# Recognising a loop and a helical face on a phage tail assembly protein

A surface that mixes charged side chains, exposed backbone and small nonpolar patches poses a double problem: a binder must cover the greasy parts while replacing the water it strips from the polar ones. A phage tail assembly protein from Paenibacillaceae presented such a site to a two-helix minibinder of 66 residues.

Target sequence: MEMQSNEMASNQEKAEKQVAEDTVYRLSTPIQFDGETITELDLRFDDLTGKDLILCAKQARRIDPQEIHPGRALSLSYQIAVAAKAAGVTPELFDKLKADDFTIVTQMAENFLLRRG

Starting binder: QSLLERLHERYDRQFEPLLDELRREAASGGEGAERAAKALKILQARQQRTREFYRELIRRERAAQQ

A model of the two together, with the target as the first chain:
Amino acid sequence: MEMQSNEMASNQEKAEKQVAEDTVYRLSTPIQFDGETITELDLRFDDLTGKDLILCAKQARRIDPQEIHPGRALSLSYQIAVAAKAAGVTPELFDKLKADDFTIVTQMAENFLLRRG
Amino acid sequence: QSLLERLHERYDRQFEPLLDELRREAASGGEGAERAAKALKILQARQQRTREFYRELIRRERAAQQ
């Protein structure tokens, strides 16, 4: 009984870890943020709701109130807010990303927002 | 210079620090140069798409005023 329960729990952990790794972006350059070393971001874009995206619009105005963009999906500050929300981090973490990591992660947010299939 | 042209120029300028950093890293010959070159291509493509979008908006506005 207990051995079968432990085996089922172990299989669930493997499946959950496998799903998490499918959404994980590993930084090319680890960063320091809030006293911790950040080596990766778990970018769970598919878990975001419409309410999340509406709140990200408010965050984008806080990130760069002066930004001018041709559409929200192409807004750099909105892409930052969406990627941060997907990763469960604050947008301020993006100030610490090296330019290559920053560019790639905000491109992932843009692709999600444009729904390129 | 029109309002749309000024807005386009402000939008485009926000990419300049990122472009500069990626260009320096790509030219460095260091271990990160290849990653920076790939990211530079991505950012340049984003910038070109946005420029084309703004040009189309400006063209449509001018045509509508005639």

All structures and outcomes here were computed, with each effect inferred by comparing modelled interfaces, and none was measured.

At the outset, the binder's L7, R10 and Y11 on helix 1 and F53 and Y54 on helix 2 met a target loop around I68 and P70. Binder L18, E21 and L22 lay near target A99, while binder R46 and R49 reached a polar patch around target E110. Each variant was made from the running best, initially the starting binder, and compared with it.

## The flanks of the target loop

R10K+E21R changed two helix 1 residues, R10 lying against target I68 and E21 against target A99. The variant was predicted to bind more weakly and was set aside. It could not be placed reliably on the target, so the shorter cation and the charge reversal could not be judged separately.

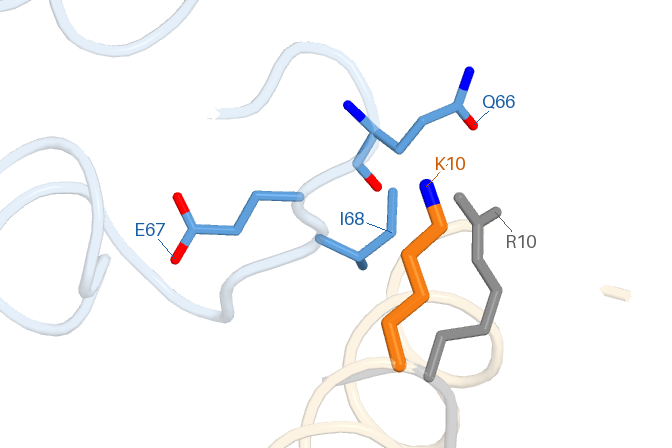
R10K, laid onto the earlier pose, with the old side chain gray, the new one orange and target Q66, E67 and I68 blue. Here and below, any dashes link polar atoms that lie close in one sampled model; the text counts only contacts that most of the models share.

H8R replaced a helix 1 histidine that had no lasting contact with the target. Predicted binding became far tighter, and this variant became the running best. R8 also stayed clear of the target, but binder Y11 and F53 settled against target L74, and binder R49 gained a hydrogen bond to target Q107. Arginine favors helices more than histidine does and may have steadied the binder, though no contact of its own explained the gain.

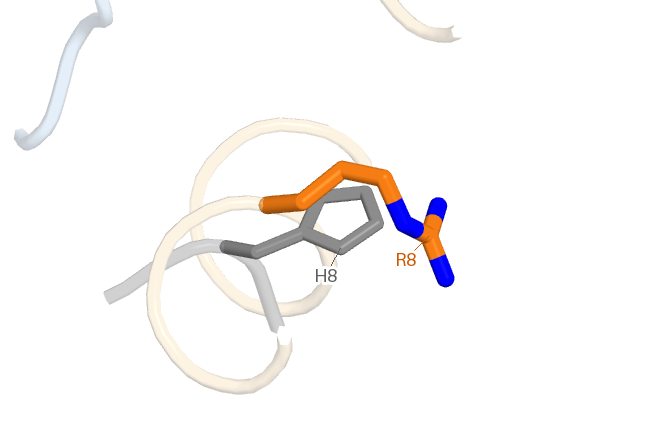
H8R, with no target residue close enough to be drawn.

T50V+E52D altered helix 2, where T50 grazed target P70 and L74 and E52 had no regular partner. The pair was predicted to bind more tightly and was carried forward. V50 only brushed target L74, and D52 remained free. On helix 1, R10 left target I68 for a salt bridge with target D64 and contact with Q66, while binder Y11 hydrogen-bonded to target E67. This reseating may have supplied the gain, which neither edit could claim alone.

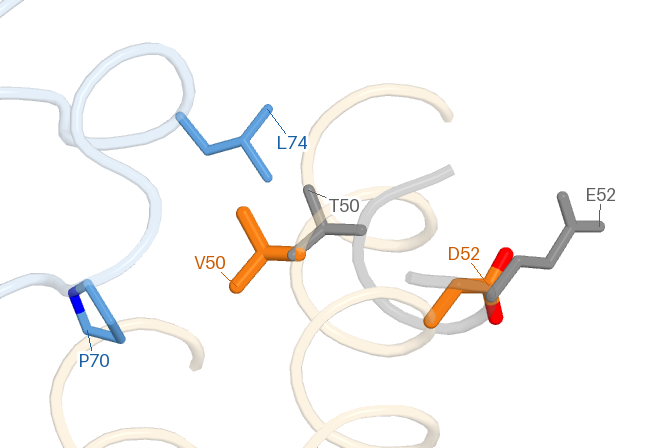
T50V and E52D, with target P70 and L74.

## The polar patch and the rim of the loop

Y11H+K41P+R46M+Q65N touched both helices. Binder Y11 had hydrogen-bonded to target E67 and the backbone of I68 and H69. Binder R46 had bonded to the target's T103 backbone, T106 and Q107 and formed a salt bridge with E110, whereas binder K41 and Q65 had no stable contacts. The variant was predicted to bind far more weakly, and no dependable pose emerged. Methionine cannot reproduce arginine's polar network and proline disrupts helices, so either could have contributed.

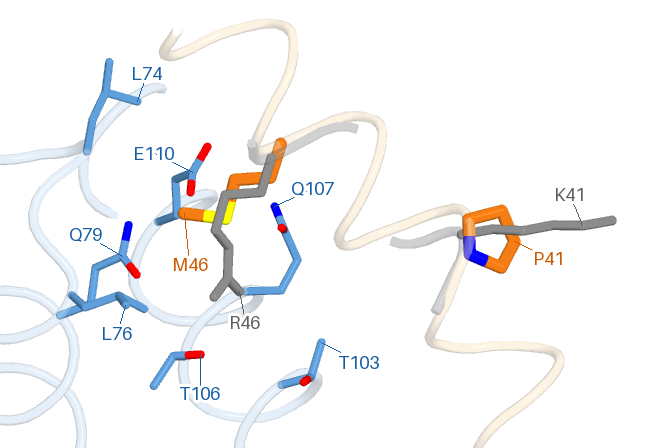
R46M and K41P, laid onto the earlier pose, with target L74, L76, Q79, T103, T106, Q107 and E110.

L7G+Y11S trimmed the helix 1 leucine resting on target I68 and the tyrosine bonded to the loop. Predicted binding was essentially unchanged, and the running best stayed. G7 hardly reached target I68 and S11 lost hold, but binder L3 moved against I68 and binder Y54 bonded to its backbone. The loop apparently could find substitute partners.

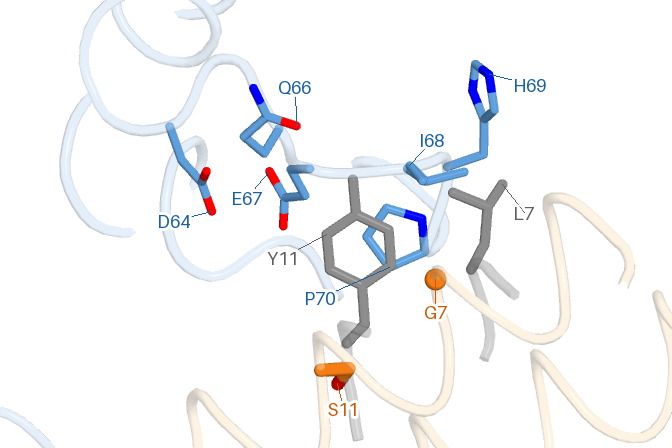
Y11S and L7G, with target D64 and Q66 through P70.

L43F enlarged a helix 2 leucine lying against target T103. This variant was predicted to bind more weakly. F43 kept that contact, but binder E25 came close to the like-charged target D100, and binder Y11 lost its hydrogen bonds to target E67, I68 and H69. The bulkier ring probably shifted the binder's seating.

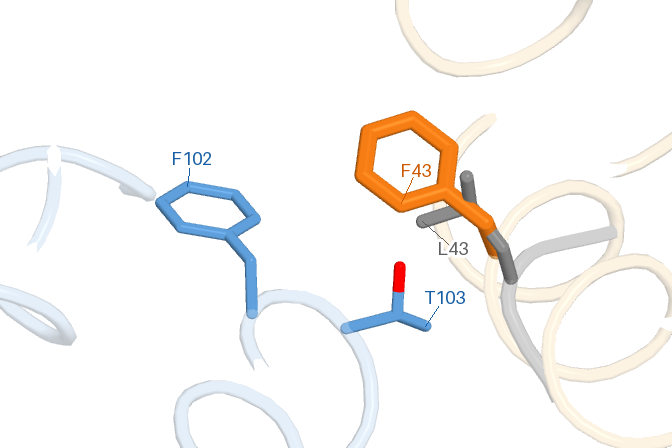
L43F, with target F102 and T103.

R10T+R46Y replaced the arginines paired with target D64 and E110, respectively. The model predicted far weaker binding. T10 made no lasting contact, and Y46 turned to target L74, touching it and bonding to its backbone. Both salt bridges and the rest of R46's network were gone, a plausible cause that could not be divided between the edits.

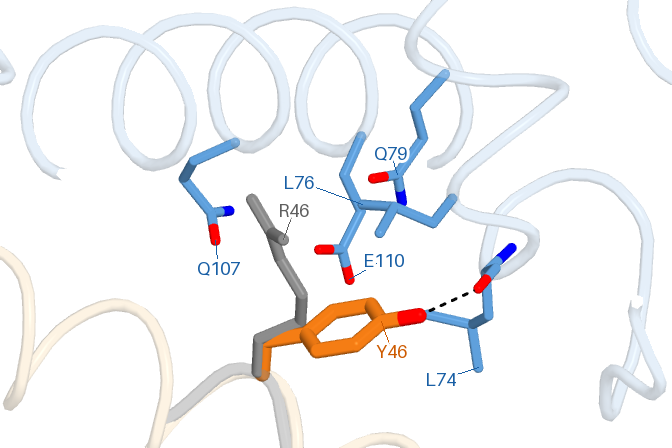
R46Y, with the old binder laid onto the new pose, near target L74, L76, Q79, Q107 and E110.

R10Y alone replaced the arginine that paired with target D64 and leaned on Q66. It was predicted to bind far more weakly than the running best. Y10 hydrogen-bonded to target D64, but binder F53 and Y54 no longer lay against target H69. With these neighbours, a neutral ring seemingly could not make up for the lost charge pair and the disturbed loop packing.

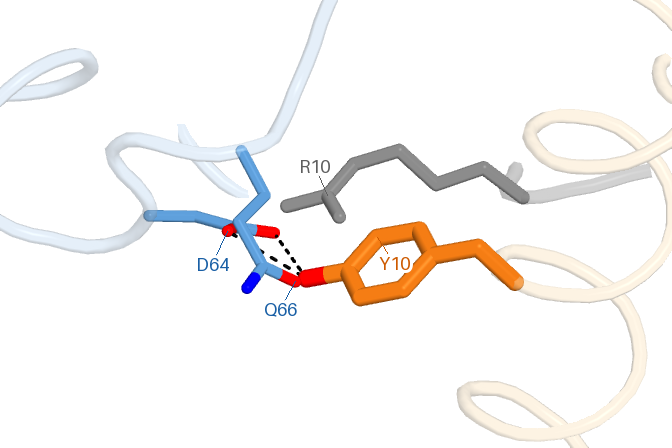
R10Y, with target D64 and Q66.

## Along helix 1

In L18I+E21D+Y54D+L57K, binder L18 had covered target A99 and F102, and E21 had touched A99. On helix 2, Y54 had held target H69 and P70, and L57 had met P70. Binding was predicted to be far weaker. I18 retained only target F102, D21 scarcely reached A99, and D54 and K57 both disengaged. Putting charges in place of the nonpolar cover over P70 was a likely cost, though not an isolated one.

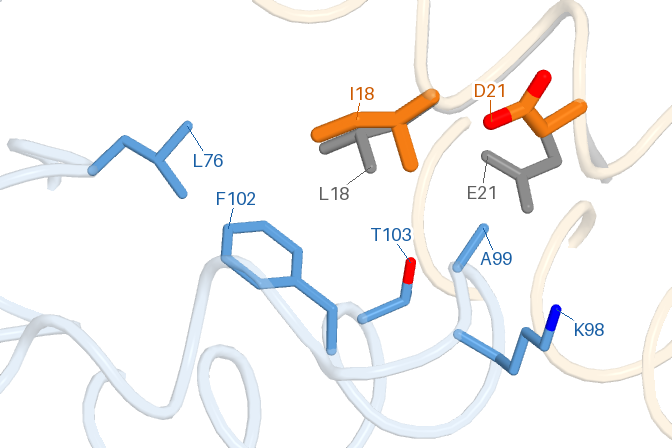
L18I and E21D, with target L76, K98, A99, F102 and T103.

L7G by itself removed the side chain resting on target I68. The prediction was for about the same binding, and the edit was not retained. G7 kept only a glancing contact while binder L3 again took over at target I68, which suggested why the leucine was dispensable.

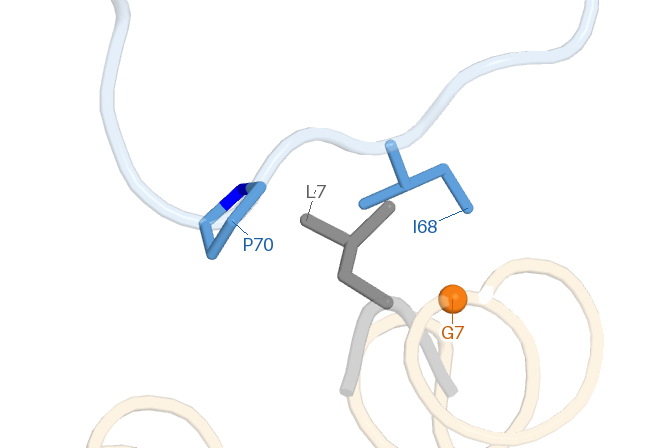
L7G, with target I68 and P70.

Q14L exchanged a helix 1 glutamine, hydrogen-bonded to target D64, for a nonpolar residue. Predicted binding hardly moved, leaving the running best in place. L14 just skimmed target D64, and binder Y11 shifted toward target E67, P70 and the L76 backbone. The lost bond was perhaps worth little, or was offset by this shift.

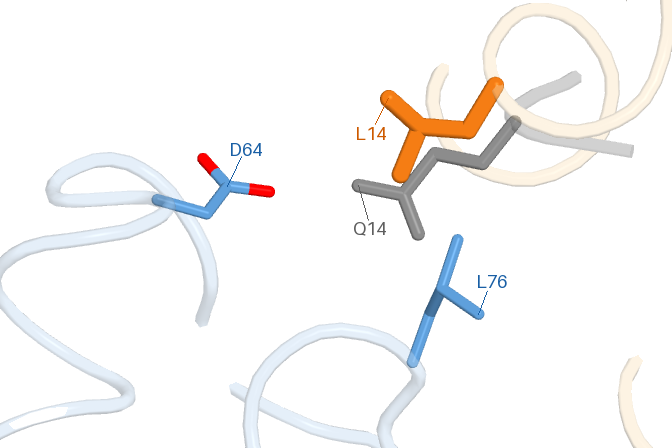
Q14L, with target D64 and L76.

R10L+Q14N+E21I+L57M changed both binder residues bonded to target D64, along with E21 at target A99 and L57 at target P70. The variant was predicted to bind far more weakly. L10 moved to target I68, N14 made only faint contacts, I21 stayed on target A99, and M57 lost P70. Leaving the D64 carboxylate without either partner may have mattered.

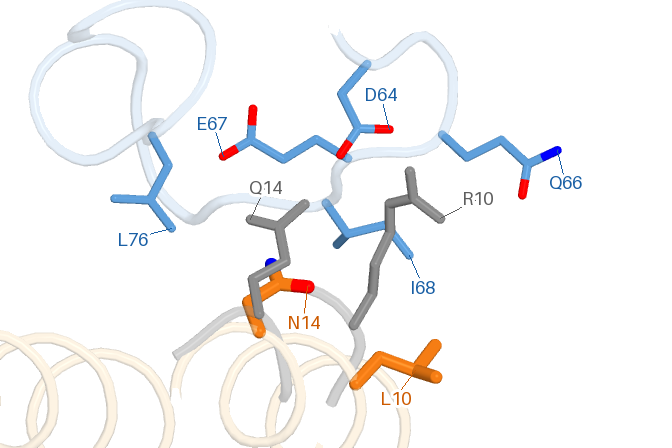
R10L and Q14N, with target D64, Q66, E67, I68 and L76.

R10V+E21F put nonpolar side chains in place of the arginine at target D64 and Q66 and the glutamate at target A99. Far weaker binding was predicted. Valine could not have bonded to a carboxylate, but the pose was too uncertain to assign a cause.

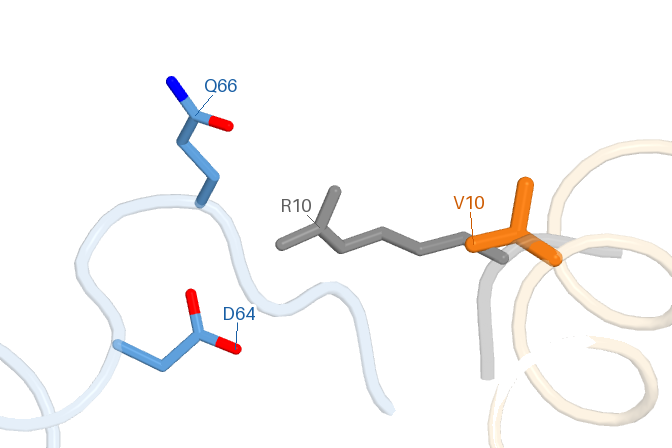
R10V, with target D64 and Q66.

## Around target A99 and T103

L18I+L43F reshaped the binder leucines that met target A99 and F102, and target T103, respectively. The pair was predicted to bind more weakly. I18 lost target A99, while F43 touched target L76 as well as T103, and binder F53 and Y54 lost interactions with target H69. Since L43F alone had also weakened predicted binding, the ring may have been enough to explain this.

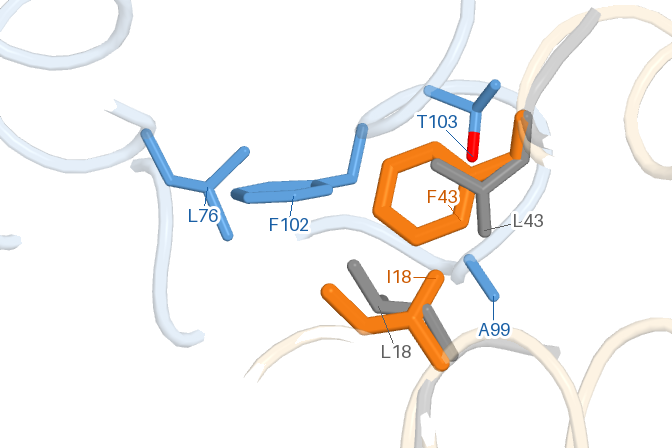
L18I and L43F, with target L76, A99, F102 and T103.

Q14R+E21Q+R35T+Y54H spanned the interface. Binder Q14 had bonded to target D64 and E21 had touched A99; on helix 2, R35 had lain against target S28 and D100, and Y54 had held H69 and P70. This variant was predicted to bind far more weakly. No trustworthy pose was found, so the responsible edits remained unknown.

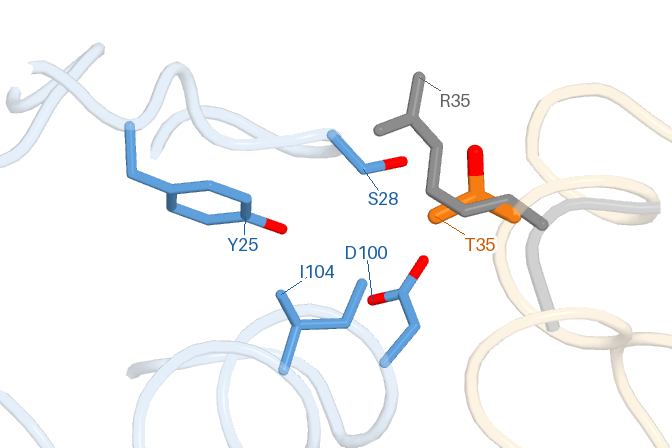
R35T, with target Y25, S28, D100 and I104.

E21V removed the charge from the helix 1 residue beside target A99. It was predicted to bind about equally well and was not adopted. V21 preserved the contact, suggesting that a small nonpolar surface sufficed there and the carboxylate added little.

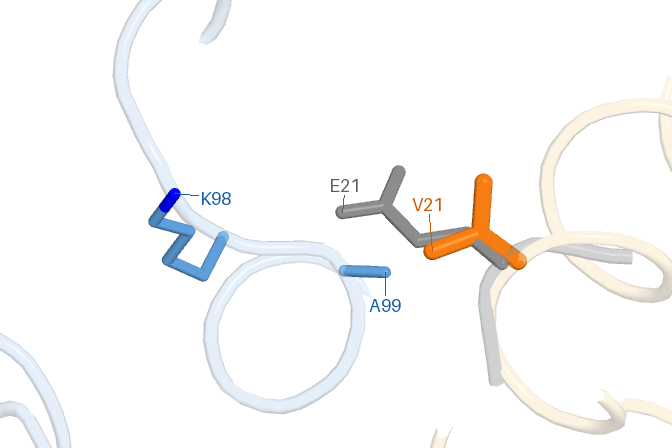
E21V, with target K98 and A99.

## From the loop across to the polar patch

R6V+L7G+R10Y+F53A reworked the residues facing the loop. Binder R6 had lacked a regular partner, L7 had rested on target I68, R10 had engaged target D64 and Q66, and F53 had covered target H69, P70, G71 and L74. The variant was predicted to bind more tightly and became the running best.

Y10 hydrogen-bonded to target D64 and lay along D64, Q66 and E67. V6 and G7 grazed target I68, which binder L3 now covered, and A53 kept only target P70. R10Y alone had been strongly unfavorable and L7G alone neutral, so the gain appeared to depend on context. Smaller side chains around the loop may have let it settle against the tyrosine.

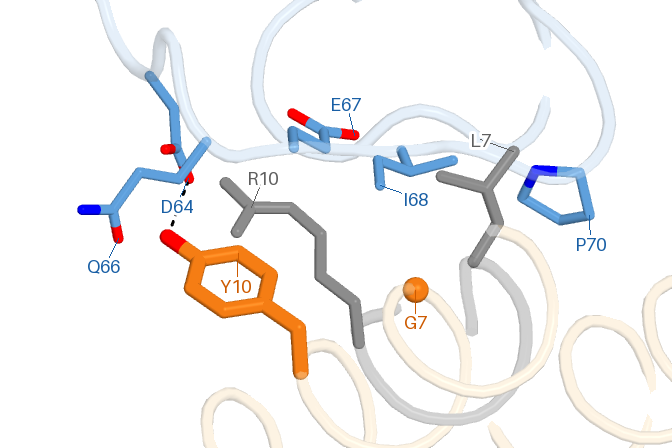
R10Y and L7G, with target D64, Q66, E67, I68 and P70.

L22R+I42V+R46A+R49E changed binder L22, which met target A99 and D100, and I42, which met target T103 and Q107. It also replaced both arginines bonded to target Q107 and E110. Predicted binding was far weaker, and the variant was dropped without yielding a credible pose. Removing both cations and placing an acid near target E110 was a likely liability, although the other edits may have contributed.

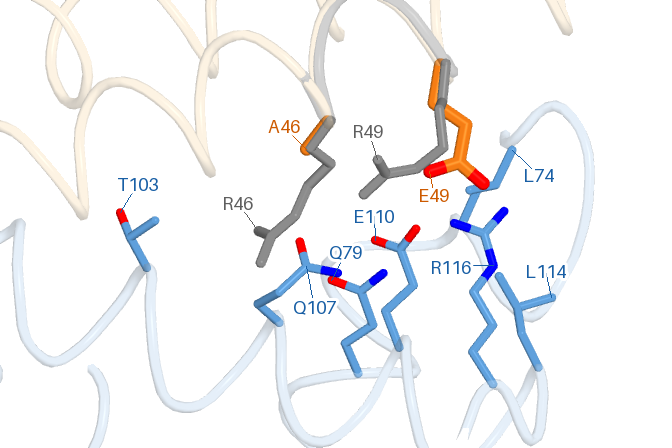
R46A and R49E, laid onto the earlier pose, with target L74, Q79, T103, Q107, E110, L114 and R116.

## The whole interface

The best design overall carried R6V+L7G+H8R+R10Y+T50V+E52D+F53A. It had a confidently modelled interface and was predicted to bind far more tightly than the starting binder.

Final binder: QSLLEVGREYYDRQFEPLLDELRREAASGGEGAERAAKALKILQARQQRVRDAYRELIRRERAAQQ

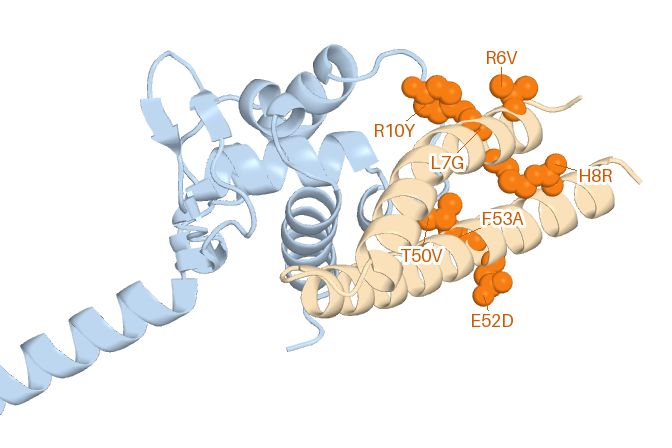
The final complex, with the target pale blue, the binder pale orange and the side chains that differ from the start as orange spheres.

At the target's polar patch, the predictions favored long, cationic hydrogen-bond donors: binder R46 and R49 facing target Q107 and E110. Every variant that replaced R46 was predicted to bind far more weakly, although each carried other edits. Around target A99, F102 and T103, the favored designs kept aliphatic residues at binder positions 18, 22, 42 and 43. Phenylalanine at 43 was disfavored, while position 21 tolerated valine.

At the loop, the predictions favored a hydrogen-bonding partner for target D64 at binder position 10: arginine, or tyrosine when accompanied by V6, G7 and A53. Binder L3 could cover target I68, and Y54 and L57 covered target P70. Binder Y11, despite its extensive contacts, could give way to serine alongside L7G. Arginine was favored over histidine at binder position 8, away from the target. The changes to avoid, judging from combined edits, were charges over target P70, an acid facing target E110 and proline within helix 2.